Designing a nanobody against a HEAT repeat protein

The target is a HEAT repeat domain-containing protein from Anabaena variabilis.

Target sequence: GTEAAIPGLLELLKDSESNVRSSAAFALVRIGTEAAIPGLLELLKDSESNVRSSAAFALGNIGTEAAIPGLLELLKDSESNVRSSAAFALVRIGTEAAIPGLLELLKDSESNVRSSAAFALG

Starting nanobody, numbered sequentially rather than by an antibody scheme: QVQLQESGGGLVQAGGSLRLSCKASGITVRRHQMTWYRQAPGKERELVALIVLENLTRTVDSVKGRFTISRDNVQNTVYLEMNNLKPEDTAVYYCNAEEYRDRPEYWGQGTQVTVSS

Predicted starting complex, target first:
Amino acid sequence: GTEAAIPGLLELLKDSESNVRSSAAFALVRIGTEAAIPGLLELLKDSESNVRSSAAFALGNIGTEAAIPGLLELLKDSESNVRSSAAFALVRIGTEAAIPGLLELLKDSESNVRSSAAFALG
Amino acid sequence: QVQLQESGGGLVQAGGSLRLSCKASGITVRRHQMTWYRQAPGKERELVALIVLENLTRTVDSVKGRFTISRDNVQNTVYLEMNNLKPEDTAVYYCNAEEYRDRPEYWGQGTQVTVSS
């Protein structure tokens, strides 16, 4: 990642366009900077699922326990890609707090979510 | 000793297809975040696609719909299927493995992809 881009990427997390917020969050995945944590936490509640999914990926890559409450909520998200991304992030963080939520995902309507939950628990 | 061995690169005409392989030893691809990166001449290395958990994948927008990452747990191999190749896809492609929790990274030596116009 390019550290010189961090200030600009952080500003883009607040952009009015959802595709820009999502792309900025995804760009921060590789960088893994703690400076992105506050903005990414806000994006876990974003109205657009691609933004929530990208924020979850980025926070999991950072590995911050600060993300655990928001990620636990995303295990119940209406969109399957968000539920899977939250499961991934919680595996990266390594918290037992995720176990009840992951157990619920074993009964998820989408097979990819059920498979991801089983992997995360195994 | 962990090793990642890329193969499948080469010279291809624009619009063509290639399949890159990353054969792993010393780790199990199923239990790692597996990522393809690429580095064009004079550019920084950039993420192309990743696969985690059972089958959760992400790709960068510039290759979405054209590149697909997958893995074969029996052969312990990760693939990058590249279709509708463009000259701007010309780069050395690298395989990367990262453990979920302890975060050690492993890199392959890279395989050259050259797309002629």

Every structure and binding outcome here comes from computation, and none from measurement.

What is the binding consequence of editing the nanobody from R to F at position 58 and D to S at position 102? Prediction: enhanced binding. The start has no dependable placement on the target, but now F58 in CDR2 rests against target F26, while S102 in CDR3 makes no lasting contact. The aromatic pairing is a plausible cause, though neither edit is tested alone. This design becomes the reference.

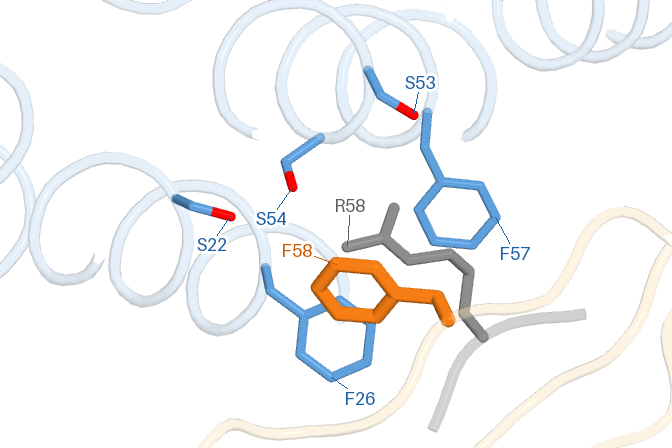
R to F at position 58 near target F26 and F57, with the old side chain gray, the new one orange and target residues blue. Here and below, any dashes link polar atoms that lie close in one sampled model; only those that persist from model to model count as bonds in the text.

With R to F at position 30, L to I at 50, L to N at 56 and E to R at 98, does the nanobody bind worse or better? Prediction: far worse, with no reliable pose. In the reference, binder R30 touches target F119, L50 meets target F26 and F57, L56 meets target S84, S85 and F88, and E98 forms a salt bridge with target R92. Reversing that charge could hurt, but so could the other edits. The reference stays.

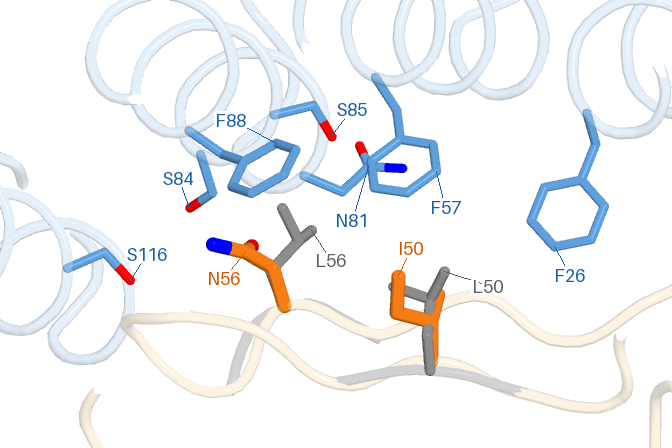
L to N at 56 and L to I at 50, overlaid on the earlier pose near target F26, F57, S84 and F88.

How does F to W at position 58 stack up against the reference? Prediction: roughly level. The larger ring keeps target F26 and also reaches target F57. Either aromatic seems to suit this spot, and F58 is retained.

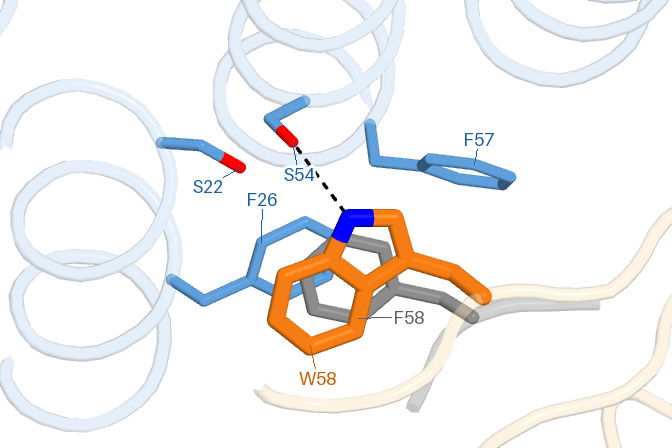
F to W at position 58 beside target F26 and F57.

Which direction does binding move with L to A at position 50? Prediction: sharply upward. This CDR2 residue gives up target F26 but keeps target F57. Meanwhile binder L47 reaches target F57, Q33 hydrogen bonds to target N61, and E105 forms a salt bridge with target R30. A smaller side chain probably lets the surrounding surfaces settle together. This is the new reference.

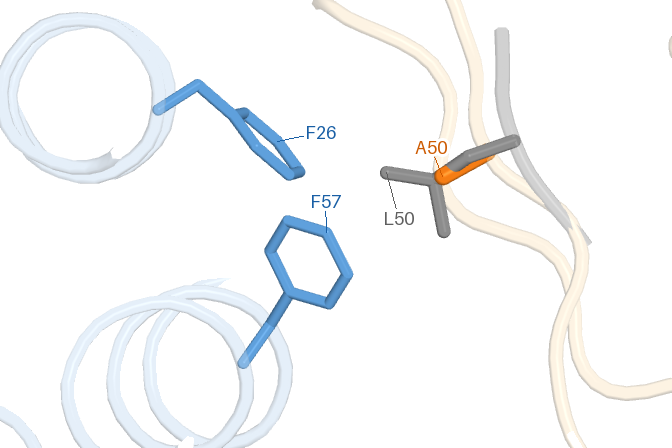
L to A at position 50 beside target F26 and F57.

What do H to S at position 32, A to L at 50, L to F at 53 and E to P at 99 do to affinity? Prediction: they reduce it greatly. F53 adds target A87, and binder positions 32 and 99 make no stable contact. L50 still touches target F57, but binder L47, F58 and V60 lose target F57, S85 and F26, respectively. Renewed bulk at 50 is the likely culprit, and the edits are dropped.

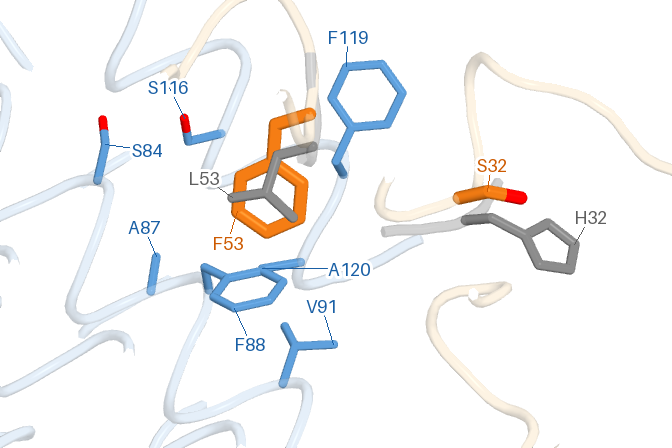
L to F at 53 and H to S at 32, with target A87, F88, S116 and F119.

With R to V at position 30 and E to G at 54, is binding tightened or loosened? Prediction: much loosened, by the look of it. V30 in CDR1 sits against target F119, which the arginine only grazed. G54 in CDR2 gives up the glutamate's fit against target S115 and merely brushes that area, which may be the cost. Neither edit is kept.

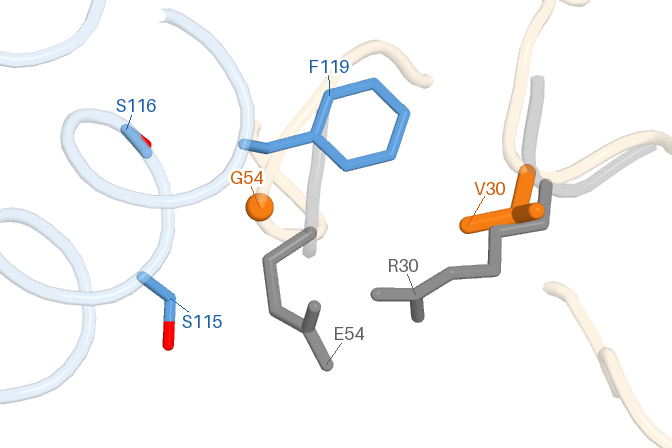
E to G at 54 and R to V at 30, with target S115, S116 and F119.

What follows for binding from L to F at position 53 and E to P at 99? Prediction: essentially no change. F53 in CDR2 keeps target F88, S116 and F119 and adds A87 and A120, while P99 in CDR3 skims target R92 as the glutamate did. Binder Y100 loses target F119, so gains and losses may cancel. The reference stays, and the earlier drop involving this pair now points toward L50 or S32.

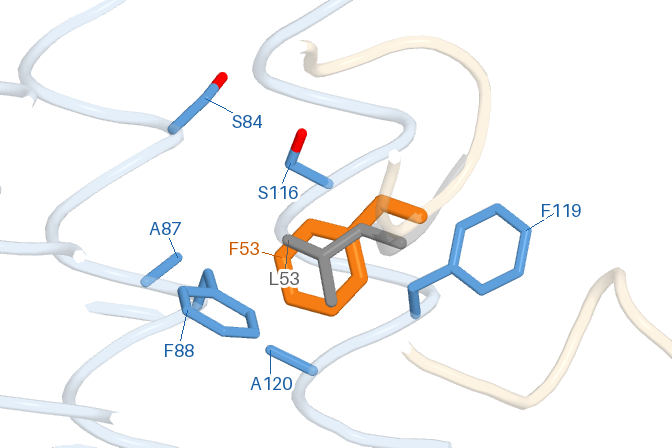
L to F at position 53 among target A87, F88, F119 and A120.

Is E to G at position 54, alone, going to bind worse or better? Prediction: far worse. Glycine has no side chain to lay against target S115 and may also make the loop more flexible. In this setting the edit is costly by itself, so E54 remains.

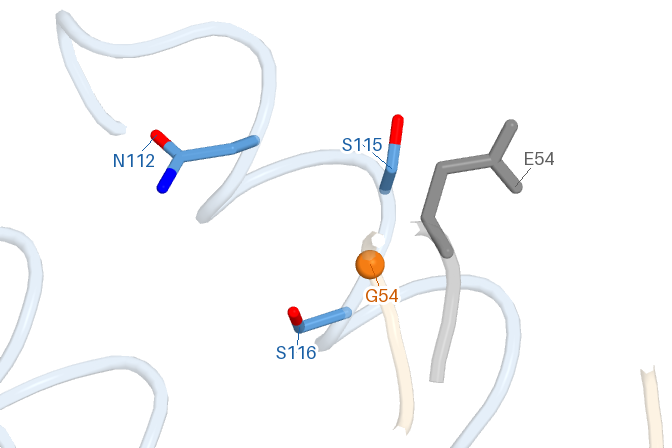
E to G at position 54 near target N112, S115 and S116.

How does a design with L to N at position 56, F to R at 58, R to K at 103 and E to D at 105 compare? Prediction: far behind the reference, with no trustworthy pose. Binder L56 had covered target S84 and S85, and F58 target F26, S53, F57 and S85, so polar replacements probably fit poorly. Shortening binder E105 may also strain its salt bridge to target R30. Nothing carries forward.

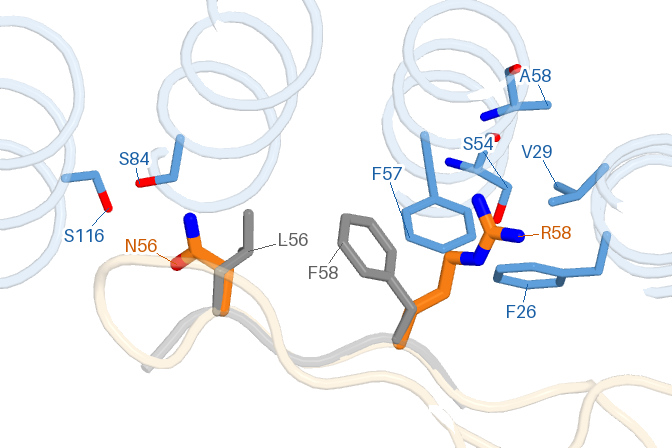
F to R at 58 and L to N at 56, overlaid on the earlier pose near target F26, F57 and S84.

Which way does binding move with V to L at position 52 and L to S at 56? Prediction: steeply downward, and the placement becomes uncertain. Leucine may crowd target F88, where V52 in CDR2 sits, while serine offers less cover for target S84 and S85. The effects cannot be separated, and both edits are discarded.

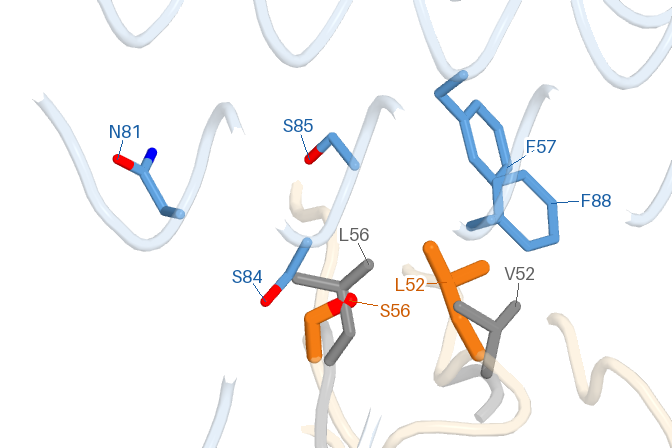
L to S at 56 and V to L at 52, overlaid on the earlier pose near target S84, S85 and F88.

What do V to I at position 52 and R to W at 101 do to affinity? Prediction: they lower it greatly. I52 reaches target F57 as well as F88. W101 in CDR3 leans on target V91 but loses the arginine's hydrogen bond to that residue's backbone. Binder L47 moves off target F57 and D61 leaves target N19, suggesting a shifted fit. The reference holds.

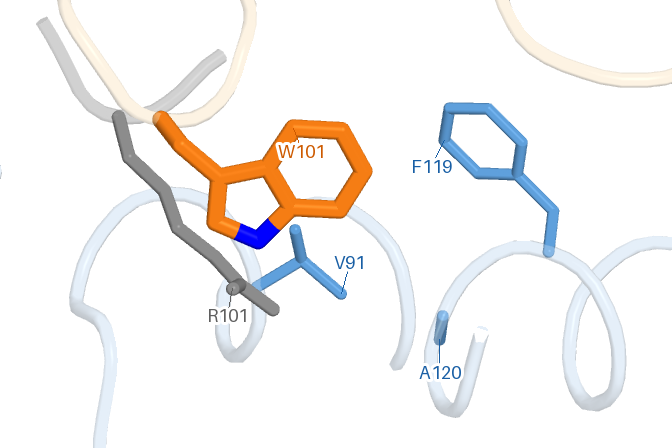
R to W at position 101 near target V91, F119 and A120.

Do R to M at position 31, E to R at 54, F to V at 58 and E to P at 99 tighten or loosen binding? Prediction: they loosen it greatly, leaving no credible pose. Binder R31 and E99 had only marginal contacts. Losing the ring at 58 beside target F26 and F57, or reversing the charge at 54 beside target S115, seems more likely to matter. All are set aside.

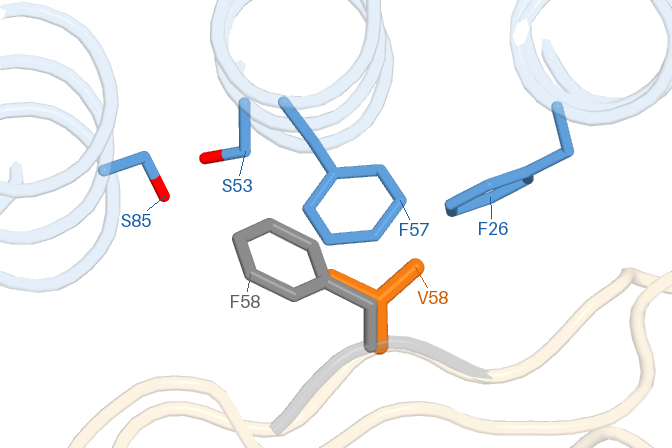
F to V at position 58, overlaid on the earlier pose near target F26, S53, F57 and S85.

What is the effect on binding of T to V at position 59 and R to K at 103? Prediction: about the same binding. Binder position 59 only grazes target F26 either way. K103 in CDR3 avoids the arginine's like-charge approach to target R92, and binder E98 gains a salt bridge to target R30, yet no benefit emerges. The reference is unchanged.

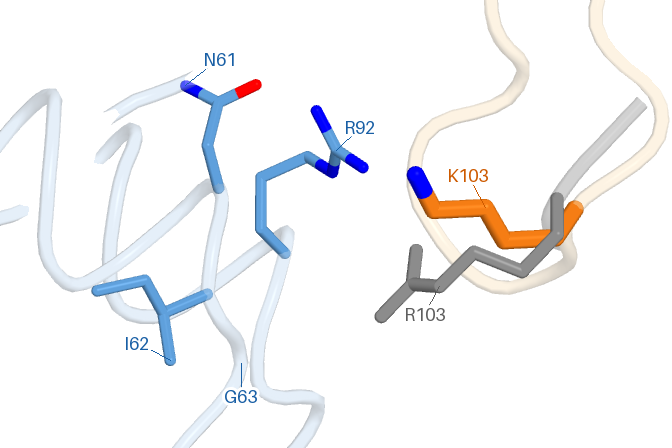
R to K at position 103 near target N61 and R92.

With Q to N at position 33, V to Y at 52, E to W at 98 and R to D at 103, is binding worse or better? Prediction: far worse, without a settled pose. Q33 in CDR1 had touched target F57 and F88 and hydrogen bonded to target N61 and R92, which a shorter asparagine may not reach. W98 cannot form the salt bridge to target R92, and Y52 may crowd target F88. None is kept.

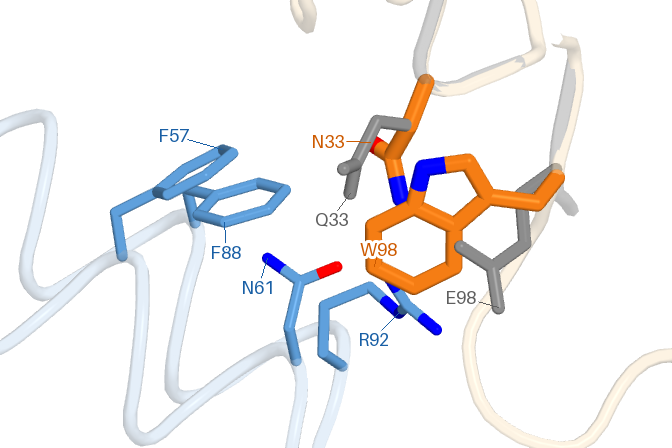
Q to N at 33 and E to W at 98, overlaid on the earlier pose near target F57, N61, F88 and R92.

Where do V to R at position 52 and L to I at 56 leave the design? Prediction: far behind the reference, with no convincing placement. A long, charged arginine seems ill suited to the valine's spot against target F88, and isoleucine changes the shape facing target S84 and S85. The reference stays.

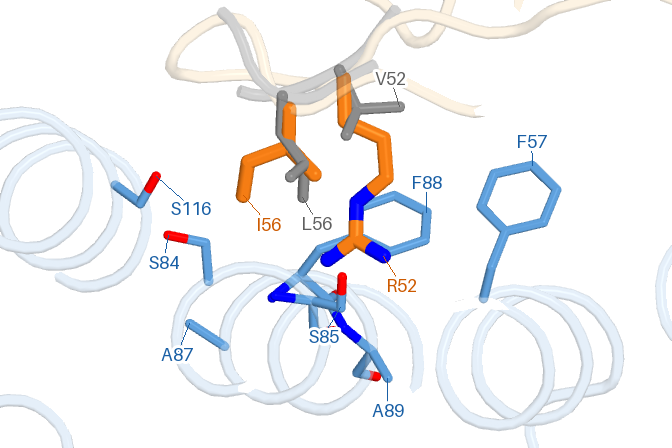
L to I at 56 and V to R at 52, overlaid on the earlier pose near target S84, S85 and F88.

Which direction does binding take with L to F at position 53, E to G at 54, E to P at 99 and P to E at 104? Prediction: upward. F53 extends the leucine's contacts to target A87, V91 and A120. G54 and P99 touch the target only lightly, and E104 has no steady partner, but binder R101 now hydrogen bonds to the backbone of target A120, and the backbone of S102 bonds to target R92. Since G54 hurt alone and F53 with P99 was neutral, the loops may adjust jointly, though E104 is never tested separately. This design becomes the reference.

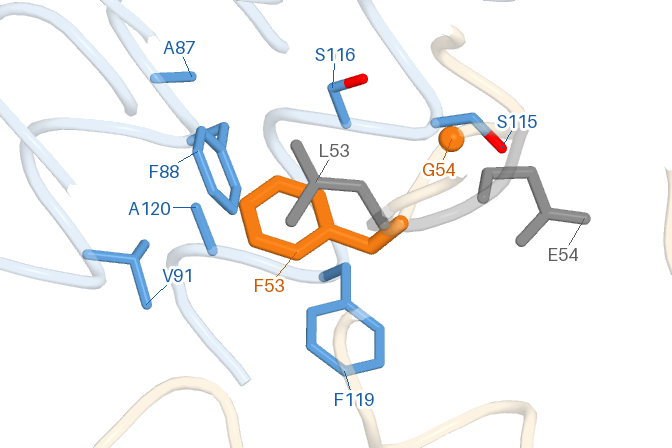
L to F at 53 and E to G at 54 among target A87, F88, V91, S115, F119 and A120.

What happens to affinity with A to L at position 50, F to L at 53, P to E at 99 and S to G at 102? Prediction: it falls a long way. L53 retains only target S116 and F119, and G102 loses the bond to target R92. With leucine back at 50, binder Q33 loses target N61 and F88, again suggesting crowding. The edits are dropped.

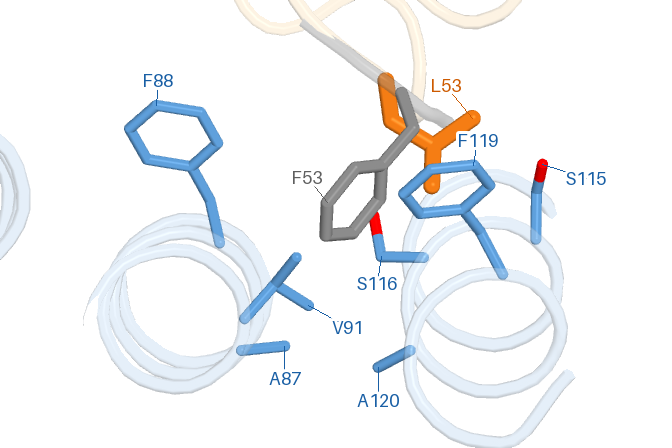
F to L at position 53 near target F88, S116 and F119.

Is binding tightened or loosened by L to I at position 56, F to W at 58, S to L at 102 and R to F at 103? Prediction: greatly loosened, it appears. W58 adds hydrogen bonds to target S53 and S85, and L102 keeps the backbone bond to target R92. However, I56 loses target S85, and F103 cannot make the arginine's bonds to the backbone of target G60, N61 and R92. Those losses may outweigh the gains, and the reference stands.

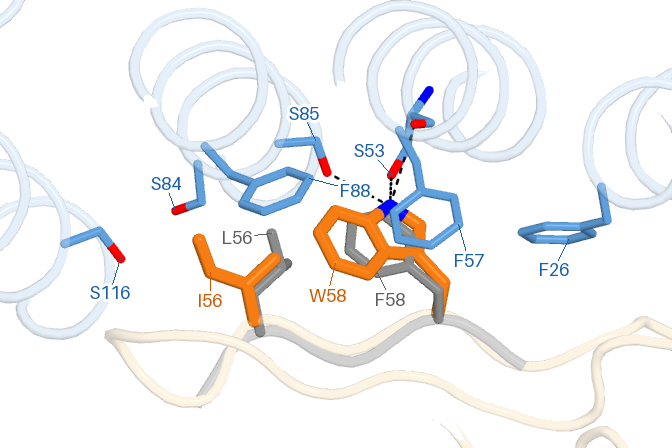
F to W at 58 and L to I at 56 near target F26, S53, F57, S84 and S85.

The best design overall carries A50, F53, G54, F58, P99, S102 and E104, and is predicted to bind far better than the start, in a well-defined pose.

Final sequence: QVQLQESGGGLVQAGGSLRLSCKASGITVRRHQMTWYRQAPGKERELVAAIVFGNLTFTVDSVKGRFTISRDNVQNTVYLEMNNLKPEDTAVYYCNAEPYRSREEYWGQGTQVTVSS

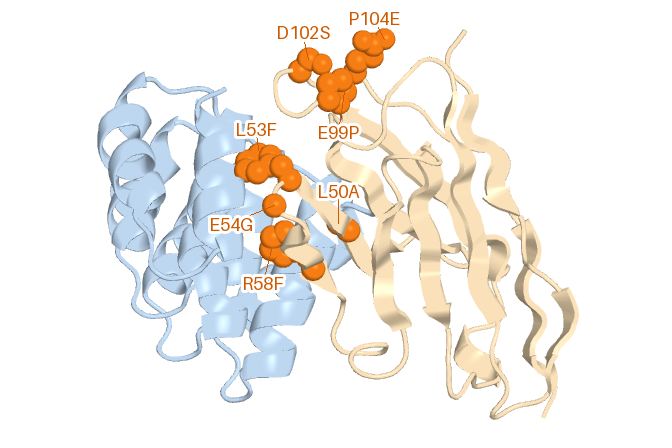
The final complex, with the target pale blue, the binder pale orange and side chains that differ from the start as orange spheres.

The predictions favor a binder that covers the target's exposed phenylalanines with well-sized nonpolar side chains. That means an aromatic at binder position 58 against target F26 and F57, a small alanine at 50 against target F57, and V52 against target F88. Binder L56 covers target S84 and S85, while F53 and Y100 meet target F88 and F119.

Around this core, the models favor polar partners: binder Q33 for target N61 and R92, acidic E98 and E105 for target R92 and R30, and R101 and R103 for the target backbone. They disfavor leucine at 50, and glycine at 54 without its accompanying edits. Enlarging V52, replacing L56 or removing the ring at 58 also looks risky, although those changes come only in combinations. Extra contacts alone do not ensure better predicted binding.